# A nanobody against a Fido domain protein, replacement by replacement

The target is a Fido domain-containing protein from Nitrosopumilales, possibly just one domain of it: MIMSFFDGVLTPMDIIVVNRQFCEQLDEPYGLDDPEKLQEIVNEINSYNHLDDKEKAIQKACCLMAGLVFDQPFKNGNKRTSVAISLLLMRIHNYDIKGYKQEEKQKIFYELLENTMMKMEGDKTIRTDIEKFLRENITTI

The starting binder is a nanobody (VHH) of 114 residues: QVQLVESGGGLVQAEGSLRLSCLVSGDVDSKYVLGWYRQAPGKQREFVARINSADSTDYADSVRGRFTISKDNSKKTLYLQMGSLQPEDTAVYYCRLRGDSSYWGQGTQVTVSS

Computed backbone of the complex, before any changes:
């Protein structure tokens, strides 16, 4: 039962458990190279708890995707972890990504994340490109 | 498997210059970001400079105009040319590769004397 997983305060351990599971599934080494960065990402996600449900879904997902994909605090599985937890965060707030299971939509989504990884420090489009995608594709469950 | 090995650190007088190298071995993805970070005693590791696989570069404000990042794909080597060095630049300098995985080198010590 995960009904209280994001009922209040997200913790770094919530993210670590998911990342370690993904690494084990693919027989990849687990490692958390930057625990302070992970804590910063979690703190920012929790700072959005005052927003309405739609904005919580968007801002929390955007923060997590940008943080894990660009800053890569884990050795492996940063992209997979960002996707899995971001979708869970949105769905807990009763939102989803429209057409996510369609192969073409997944290609566009993963290309966005790969481009985010390639961006330079301080590039404002790290966040704004992800936020735009989420706003264009968000739907109610 | 990817390995990163830094070299070129040492002791240098203020206003001097130094060039760091980072040899990248193993199979590297076609899309990547190579960078330099540094950590002074008692401080958190901080970003210095980065260059991506498309040769776009970026610098921390504290080094912009004094440091130049570059790479030589044929030698699989990342460089950091450091000029106008100051005692505040004293740190262990680390090479980092971001791709599908994240890799760090062992670090090389740079000490700038007044």
């Amino acid at each position: 039962m995960i009904m209280s997983f994001f009922d209040g305060v997200l913790t770094p351990m919530d993210i670590i458990v998911v990342n370690r599971q993904f690494c084990e599934q693919l027989d990849e080494p687990y490692g958390l190279d930057d625990p302070e960065k992970l804590q910063e990402i979690v703190n920012e996600i929790n700072s959005y708890n005052h927003l309405d449900d739609k904005e919580k879904a968007i801002q929390k997902a955007c923060c997590l995707m940008a943080g894990l994909v660009f800053d890569q605090p884990f050795k492996n599985g940063n992209k997979r972890t960002s996707v899995a937890i971001s979708l869970l965060l949105m769905r807990i707030h009763n939102y989803d990504i429209k057409g996510y299971k369609q192969e073409e939509k997944q290609k566009i989504f993963y290309e966005l994340l790969e481009n985010t990884m390639m961006k330079m420090e301080g590039d404002k489009t790290i966040r704004t490109d992800i936020e735009k995608f989420l706003r264009e594709n968000i739907t109610t469950i | 498997q990817v390995q990163l090995v830094e070299s070129g650190g040492g002791l240098v007088q203020a206003e001097g210059s130094l060039r760091l190298s980072c040899l990248v071995s193993g199979d590297v993805d076609s899309k990547y970001v190579l960078g330099w970070y540094r950590q002074a005693p008692g401080k958190q590791r901080e970003f210095v400079a980065r260059i991506n696989s498309a040769d776009s570069t970026d610098y921390a404000d504290s080094v912009r105009g004094r440091f130049t990042i570059s790479k030589d794909n044929s030698k699989k080597t990342l460089y950091l040319q450091m000029g106008s060095l100051q005692p505040e630049d004293t740190a262990v300098y680390y090479c980092r590769l971001r791709g599908d995985s994240s890799y760090w080198g062992q670090g090389t010590q740079v000490t700038v004397s007044s």

The site on the target combines helical residues, including Phe70, Asp71, Glu114, Met117 and Met118, with loop residues such as Gln72, Lys75, Asn76 and Lys119 through Glu121. It offers charges, polar groups and flexible, nonpolar methionines.

All structures and binding outcomes here are computed predictions, and none comes from an assay. Numbering runs sequentially along each chain, without an antibody scheme. Every replacement is made in the running best binder, initially the starting design, which has no reliably predicted position on the target.

## The CDR2 and CDR3 loops

Trial 1 makes Ser56→Thr in CDR2, and predicted affinity is essentially unaltered. Threonine keeps the hydroxyl and adds a methyl group. Neither version settles into a dependable pose, so there are no contacts to compare.

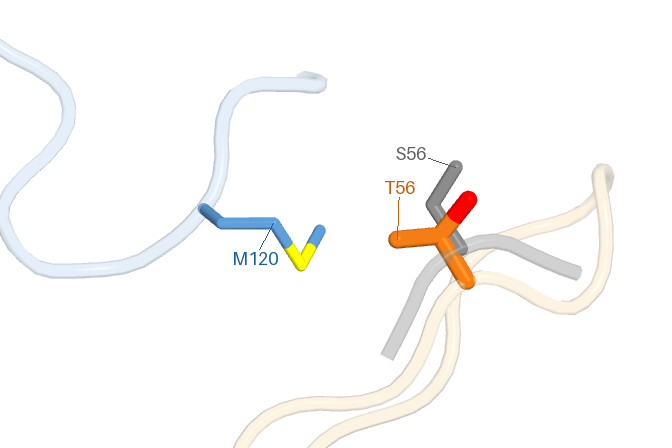
Ser56→Thr near target Met120, with the old side chain in gray, the new one in orange and the target in blue. Here and below, any dashes link polar atoms that lie close in one sampled model; only those that persist from model to model count as bonds in the text.

In trial 2, with Ser56→Gly, modelled recognition of the target about equals that of the running best. Removing the side chain gives the backbone more freedom, but the binder's placement remains uncertain.

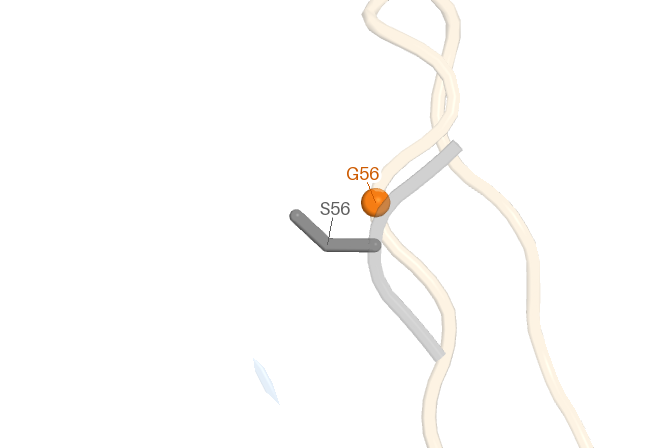
Ser56→Gly, with no target residue close enough to draw.

Trial 3 turns to CDR3, where Ser101→Phe is expected to leave the complex about as stable as before. An aromatic ring offers much more nonpolar surface than serine, yet no clear binding arrangement emerges.

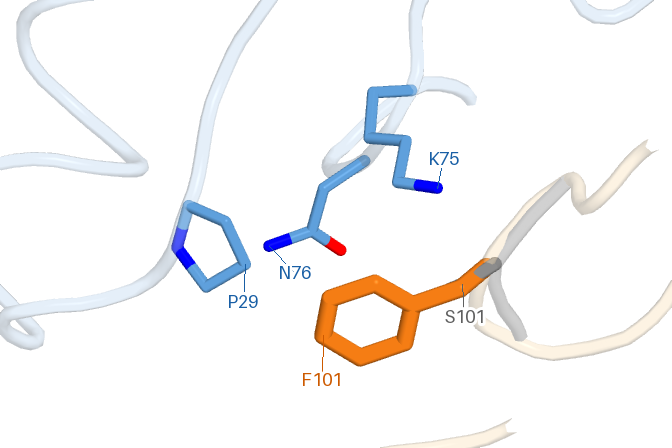
Ser101→Phe with target Pro29, Lys75 and Asn76.

In trial 4, Asp58→Ala makes no appreciable difference to predicted binding. CDR2 loses a negative charge and keeps only a methyl group at this position, and the pose is still unresolved.

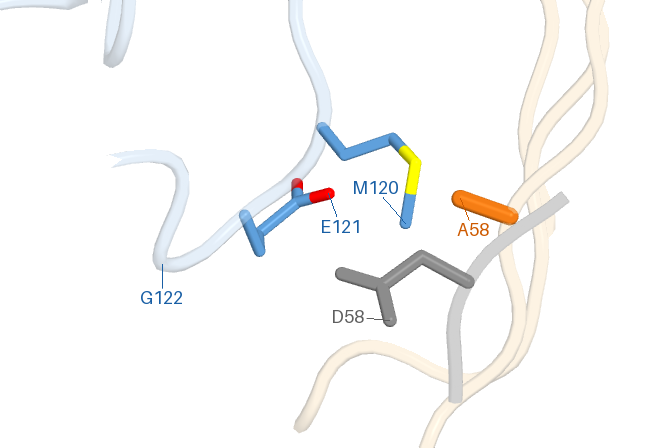
Asp58→Ala with target Met120, Glu121 and Gly122.

Trial 5 introduces Ser101→Asp, and computed affinity is similar to that of the running best. A carboxylate does no more here than the aromatic ring to establish a pose.

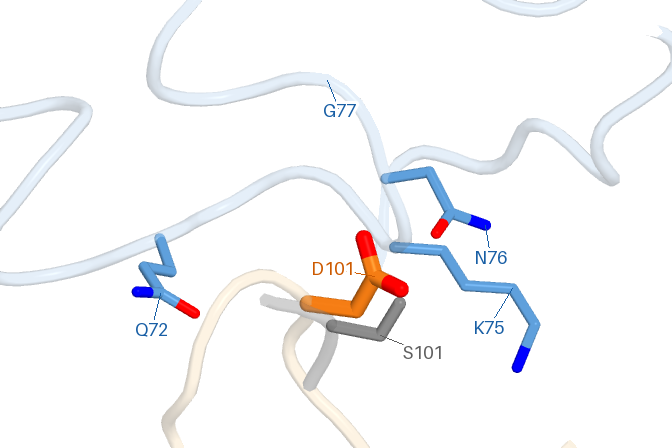
Ser101→Asp with target Gln72, Lys75, Asn76 and Gly77.

Trial 6 pairs Asn52→Trp with Asp58→Trp, leaving the binder's predicted hold on the target looser. Two small polar groups in CDR2 become bulky indoles. They may be hard to accommodate, but there is no trustworthy pose to check, and neither replacement can be singled out.

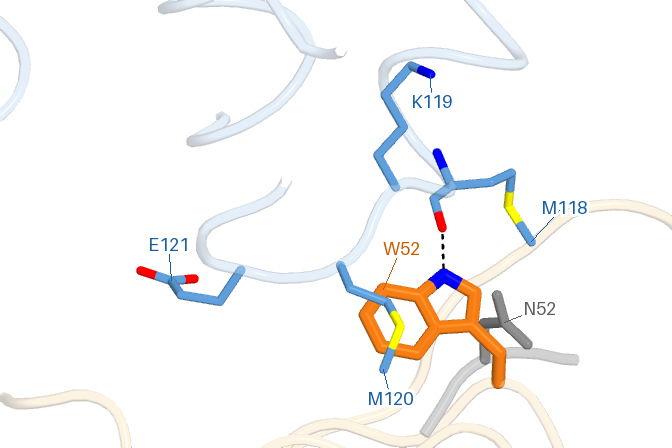
Asn52→Trp with target Met118, Lys119, Met120 and Glu121.

Trial 7 makes Ser102→Tyr, and predicted affinity is compromised. Tyrosine carries its hydroxyl on a large ring, which may suit this part of CDR3 less well, though both poses are too uncertain to say. The starting design remains the running best.

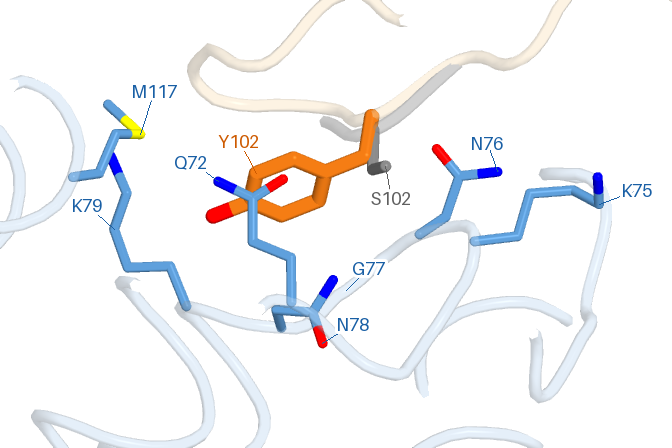
Ser102→Tyr, with the old binder laid onto the new pose, among target residues including Gln72, Lys75, Asn76 and Met117.

## Binder position 98 in CDR3

In trial 8, with Arg98→Gln, modelled recognition of the target improves over the running best. The binder now takes a definite pose, in which its Gln98 hydrogen-bonds to the backbone of target Phe70 and rests against target Gln72. Glutamine is shorter than arginine and uncharged, while still able to donate hydrogen bonds. A reasonable inference is that this spot suits a neutral polar group of moderate size. Gln98 is carried forward.

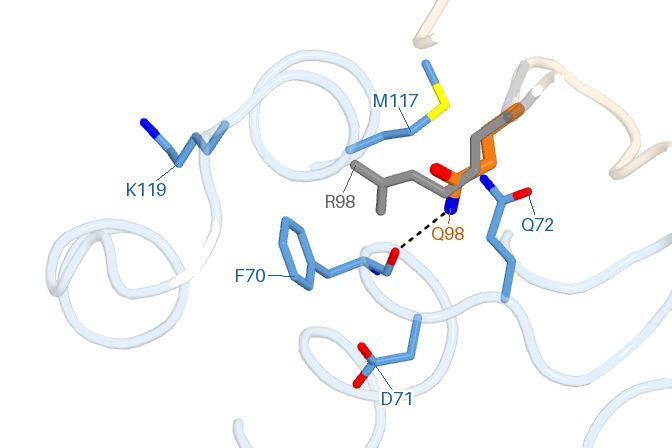
Arg98→Gln with target Phe70, Asp71, Gln72, Met117 and Lys119.

## CDR2 and the target's methionines

In trial 9, Ser53→Ala is predicted to make the nanobody bind worse. Binder Ser53 only grazes target Met118, and alanine has no persistent contact with the target. So faint a contact hardly explains the loss. The hydroxyl may help shape CDR2, but that is conjecture. Serine stays.

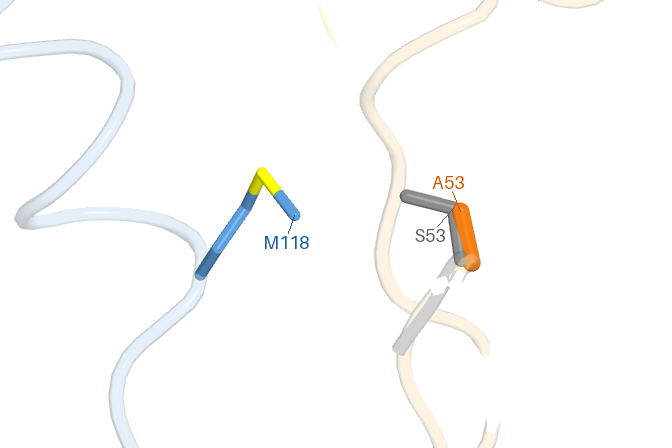
Ser53→Ala with target Met118.

Trial 10 combines Ala54→Lys with Asp58→Asn, and computed affinity is far higher than that of the running best. Where binder Ala54 just brushes target Met118, lysine lies against it, plausibly using the nonpolar stem of its long side chain. Binder Asp58 already contacts target Met120 and hydrogen-bonds to the backbone of target Glu121. Asparagine preserves both interactions and also packs against that glutamate.

The effects spread. Binder Arg50 gains a hydrogen bond to the backbone of target Lys119 and a salt bridge with target Glu121, while binder Trp104 loses its hydrogen bond to target Asp33. Removing a negative charge beside the target's glutamate may let it settle against the arginine, although the trial cannot divide the credit between the two replacements. Both join the running best.

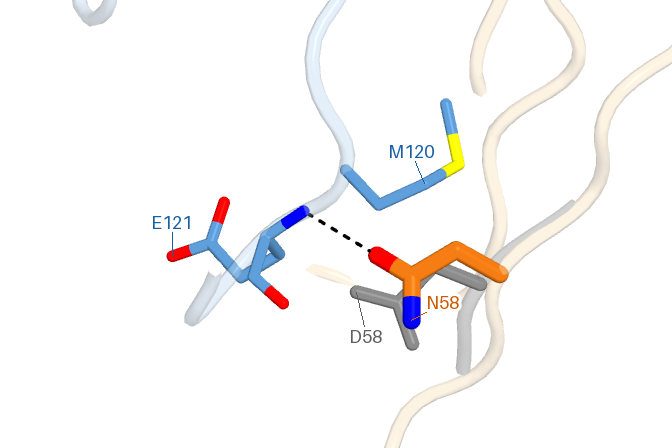
Asp58→Asn with target Met120 and Glu121.

## Polar contacts of CDR3 and CDR1

In trial 11, Asp100→Ser loosens the binder's predicted grip. Binder Asp100 sits near the like-charged target Glu114, so removing its charge might seem attractive. Serine makes only glancing contact with target Asn76, and binder Tyr103 picks up packing against target Lys75. These contacts do not account for the decline, a reminder that one apparent repulsion says little about a residue's whole contribution. Asp100 is retained.

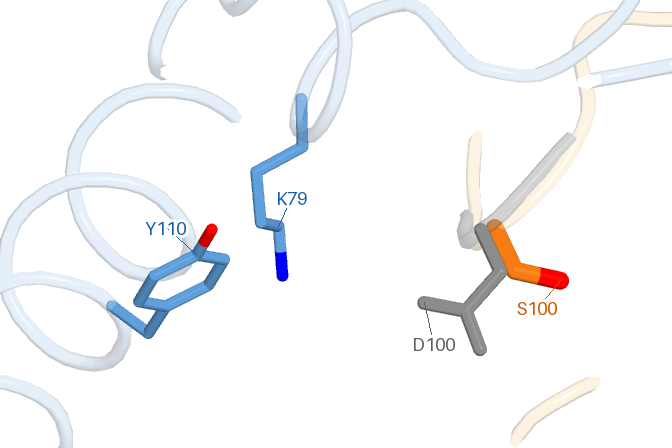
Asp100→Ser with target Lys79 and Tyr110.

Trial 12 makes Gln98→Phe, and predicted affinity is severely compromised. The ring still lies against target Gln72, but it has no donor to replace glutamine's hydrogen bond to the backbone of target Phe70. Binder Arg50 also loses its bond to the backbone of target Lys119. Packing alone seems insufficient here, and the ring's bulk may disturb the neighbouring contacts. The running best is unchanged.

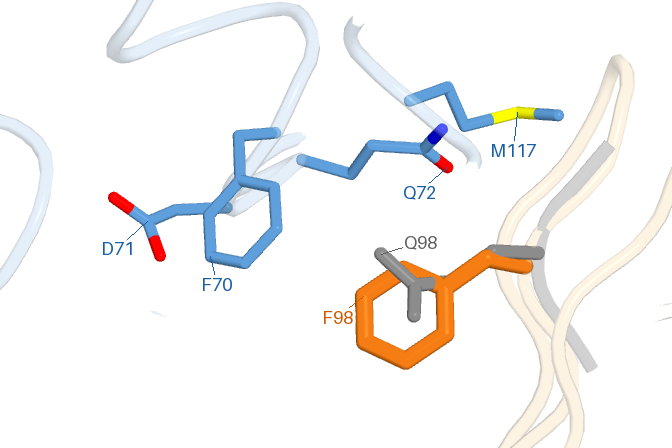
Gln98→Phe with target Phe70, Asp71, Gln72 and Met117.

In trial 13, with Lys31→Leu and Gln98→Arg together, modelled recognition is far poorer than in the running best. Binder Lys31, in CDR1, packs against target Glu114 and Met118 and forms a salt bridge with the glutamate, which leucine cannot do. Arginine takes the place of the amide that engages target Phe70 and Gln72, and the variant has no reliable pose. That echoes the starting design, which also carries Arg98, but the cost of losing Lys31 cannot be separated out. Neither replacement is kept.

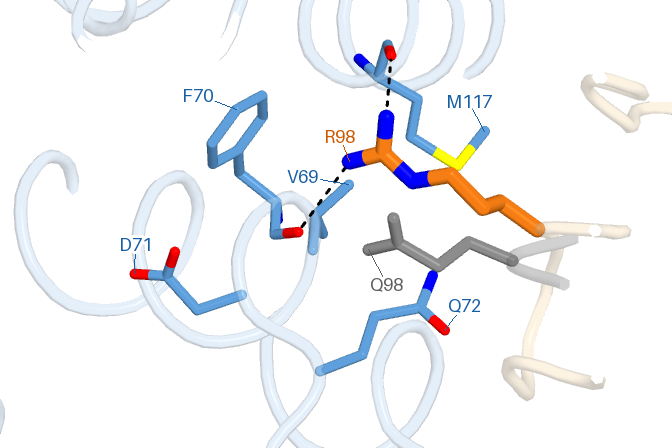
Gln98→Arg with target Val69, Phe70, Asp71, Gln72 and Met117.

## The surface from target Met120 to Gln72

In trial 14, Thr57→Ser is predicted to make the nanobody bind far better. Both side chains merely skim target Met120, so the contacts do not explain the size of the gain. Serine keeps the hydroxyl but lacks threonine's branching methyl group, which might let this stretch of CDR2 sit more comfortably. Ser57 is carried forward.

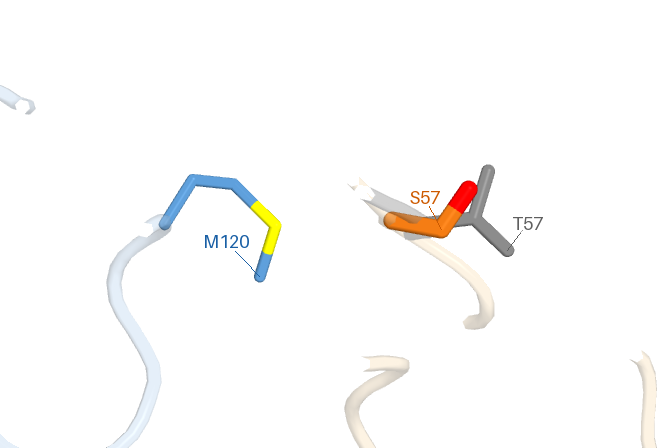
Thr57→Ser with target Met120.

Trial 15 combines Arg50→Phe with Gly99→Arg, and computed affinity is far lower than that of the running best. Binder Arg50 packs against target Phe70 and Met120, hydrogen-bonds to the backbones of target Met117 and Lys119, and pairs its charge with target Glu121. Phenylalanine could offer packing, but neither the hydrogen bonds nor the salt bridge. Binder Gly99 bonds through its backbone to target Gln72, a close approach that may leave little room for arginine. The variant can no longer be placed with confidence, and either replacement could be responsible. Both are set aside.

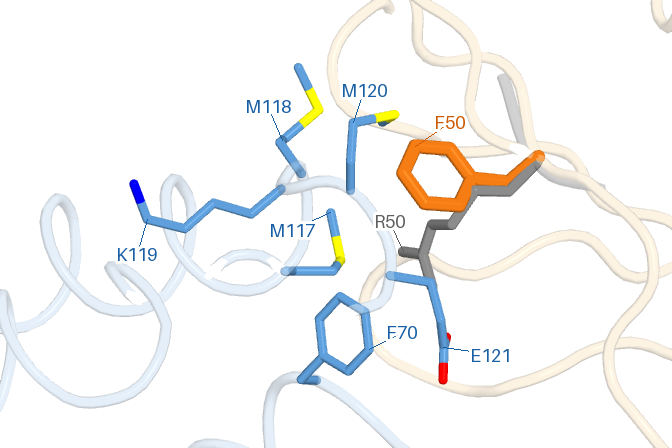
Arg50→Phe, with the variant laid onto the earlier design's pose, beside target Phe70 and Met117 through Glu121.

In trial 16, Gln98→Lys leaves the predicted hold on the target much looser. Like glutamine, lysine hydrogen-bonds to the backbone of target Phe70 and rests against target Gln72, so the contacts alone give no explanation. Charge is a plausible cause: a cation is costly to strip of water, and binder Arg50 and Arg96 already bring positive charge to this part of the target. That reading also fits the poor showing of arginine at this position. Glutamine stays.

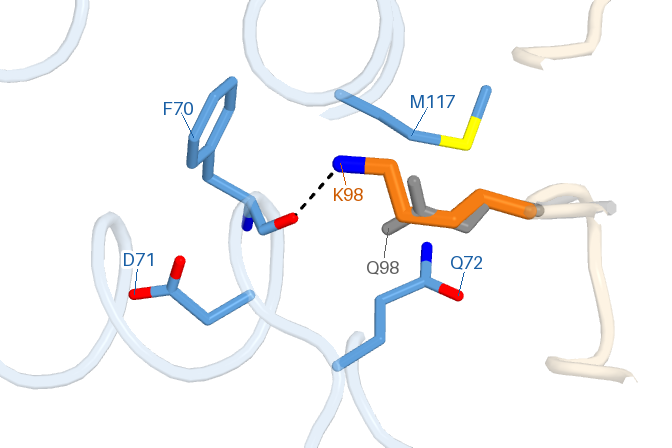
Gln98→Lys with target Phe70, Asp71, Gln72 and Met117.

## The whole interface

The overall best design is the one from trial 14, carrying Ala54→Lys, Thr57→Ser, Asp58→Asn and Arg98→Gln. Its interface is modelled with confidence, and it is predicted to bind far better than the start.

Its sequence is: QVQLVESGGGLVQAEGSLRLSCLVSGDVDSKYVLGWYRQAPGKQREFVARINSKDSSNYADSVRGRFTISKDNSKKTLYLQMGSLQPEDTAVYYCRLQGDSSYWGQGTQVTVSS

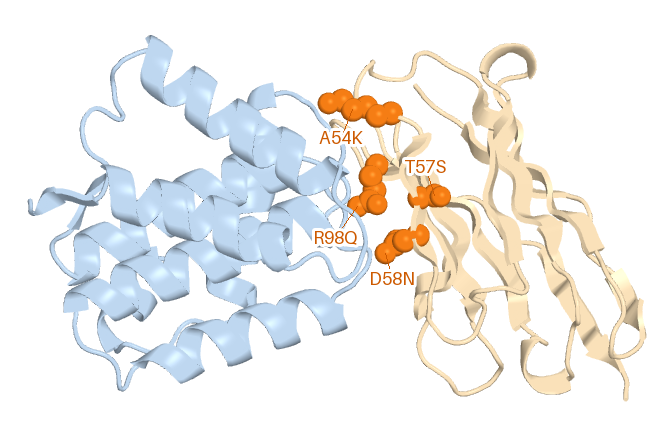
The whole final complex, with the target in pale blue, the binder in pale orange and the side chains that differ from the start as orange spheres.

## What this target wants from a binder

In CDR3, the predictions favor a neutral hydrogen-bond donor at binder position 98, facing the backbone of target Phe70. Glutamine outperforms arginine, lysine and phenylalanine there. Further hydrogen bonds surround it: binder Arg96 reaches the backbones of target Asp71 and Gln72, while binder Gly99, Ser101 and Ser102 engage target Gln72, Asn76 and Lys75, respectively.

In CDR2, they favor keeping Arg50, which links both main segments of the site, alongside residues that pack against the target's methionines. Binder Asn52 and Lys54 cover target Met118, and binder Asn52, Ser56 and Asn58 cover target Met120. The long lysine at 54 and neutral amide at 58 are supported as a pair, whereas the small serine at 57 is supported on its own. Beyond these loops, binder Lys31 forms a salt bridge with target Glu114, and the binder's framework residues Gln44, Phe47 and Trp104 meet target Glu36, Glu121 and Asp33, respectively.

The predictions argue against a positive charge or a phenyl ring at binder position 98, tyrosine at 102, paired tryptophans at 52 and 58, and phenylalanine at 50 combined with arginine at 99. They also favor keeping binder Ser53 and Asp100, however dispensable their contacts look. Despite the methionines at this site, the modelled preference is for well-placed polar side chains, many of them bonding to the target's backbone, over added aromatic bulk.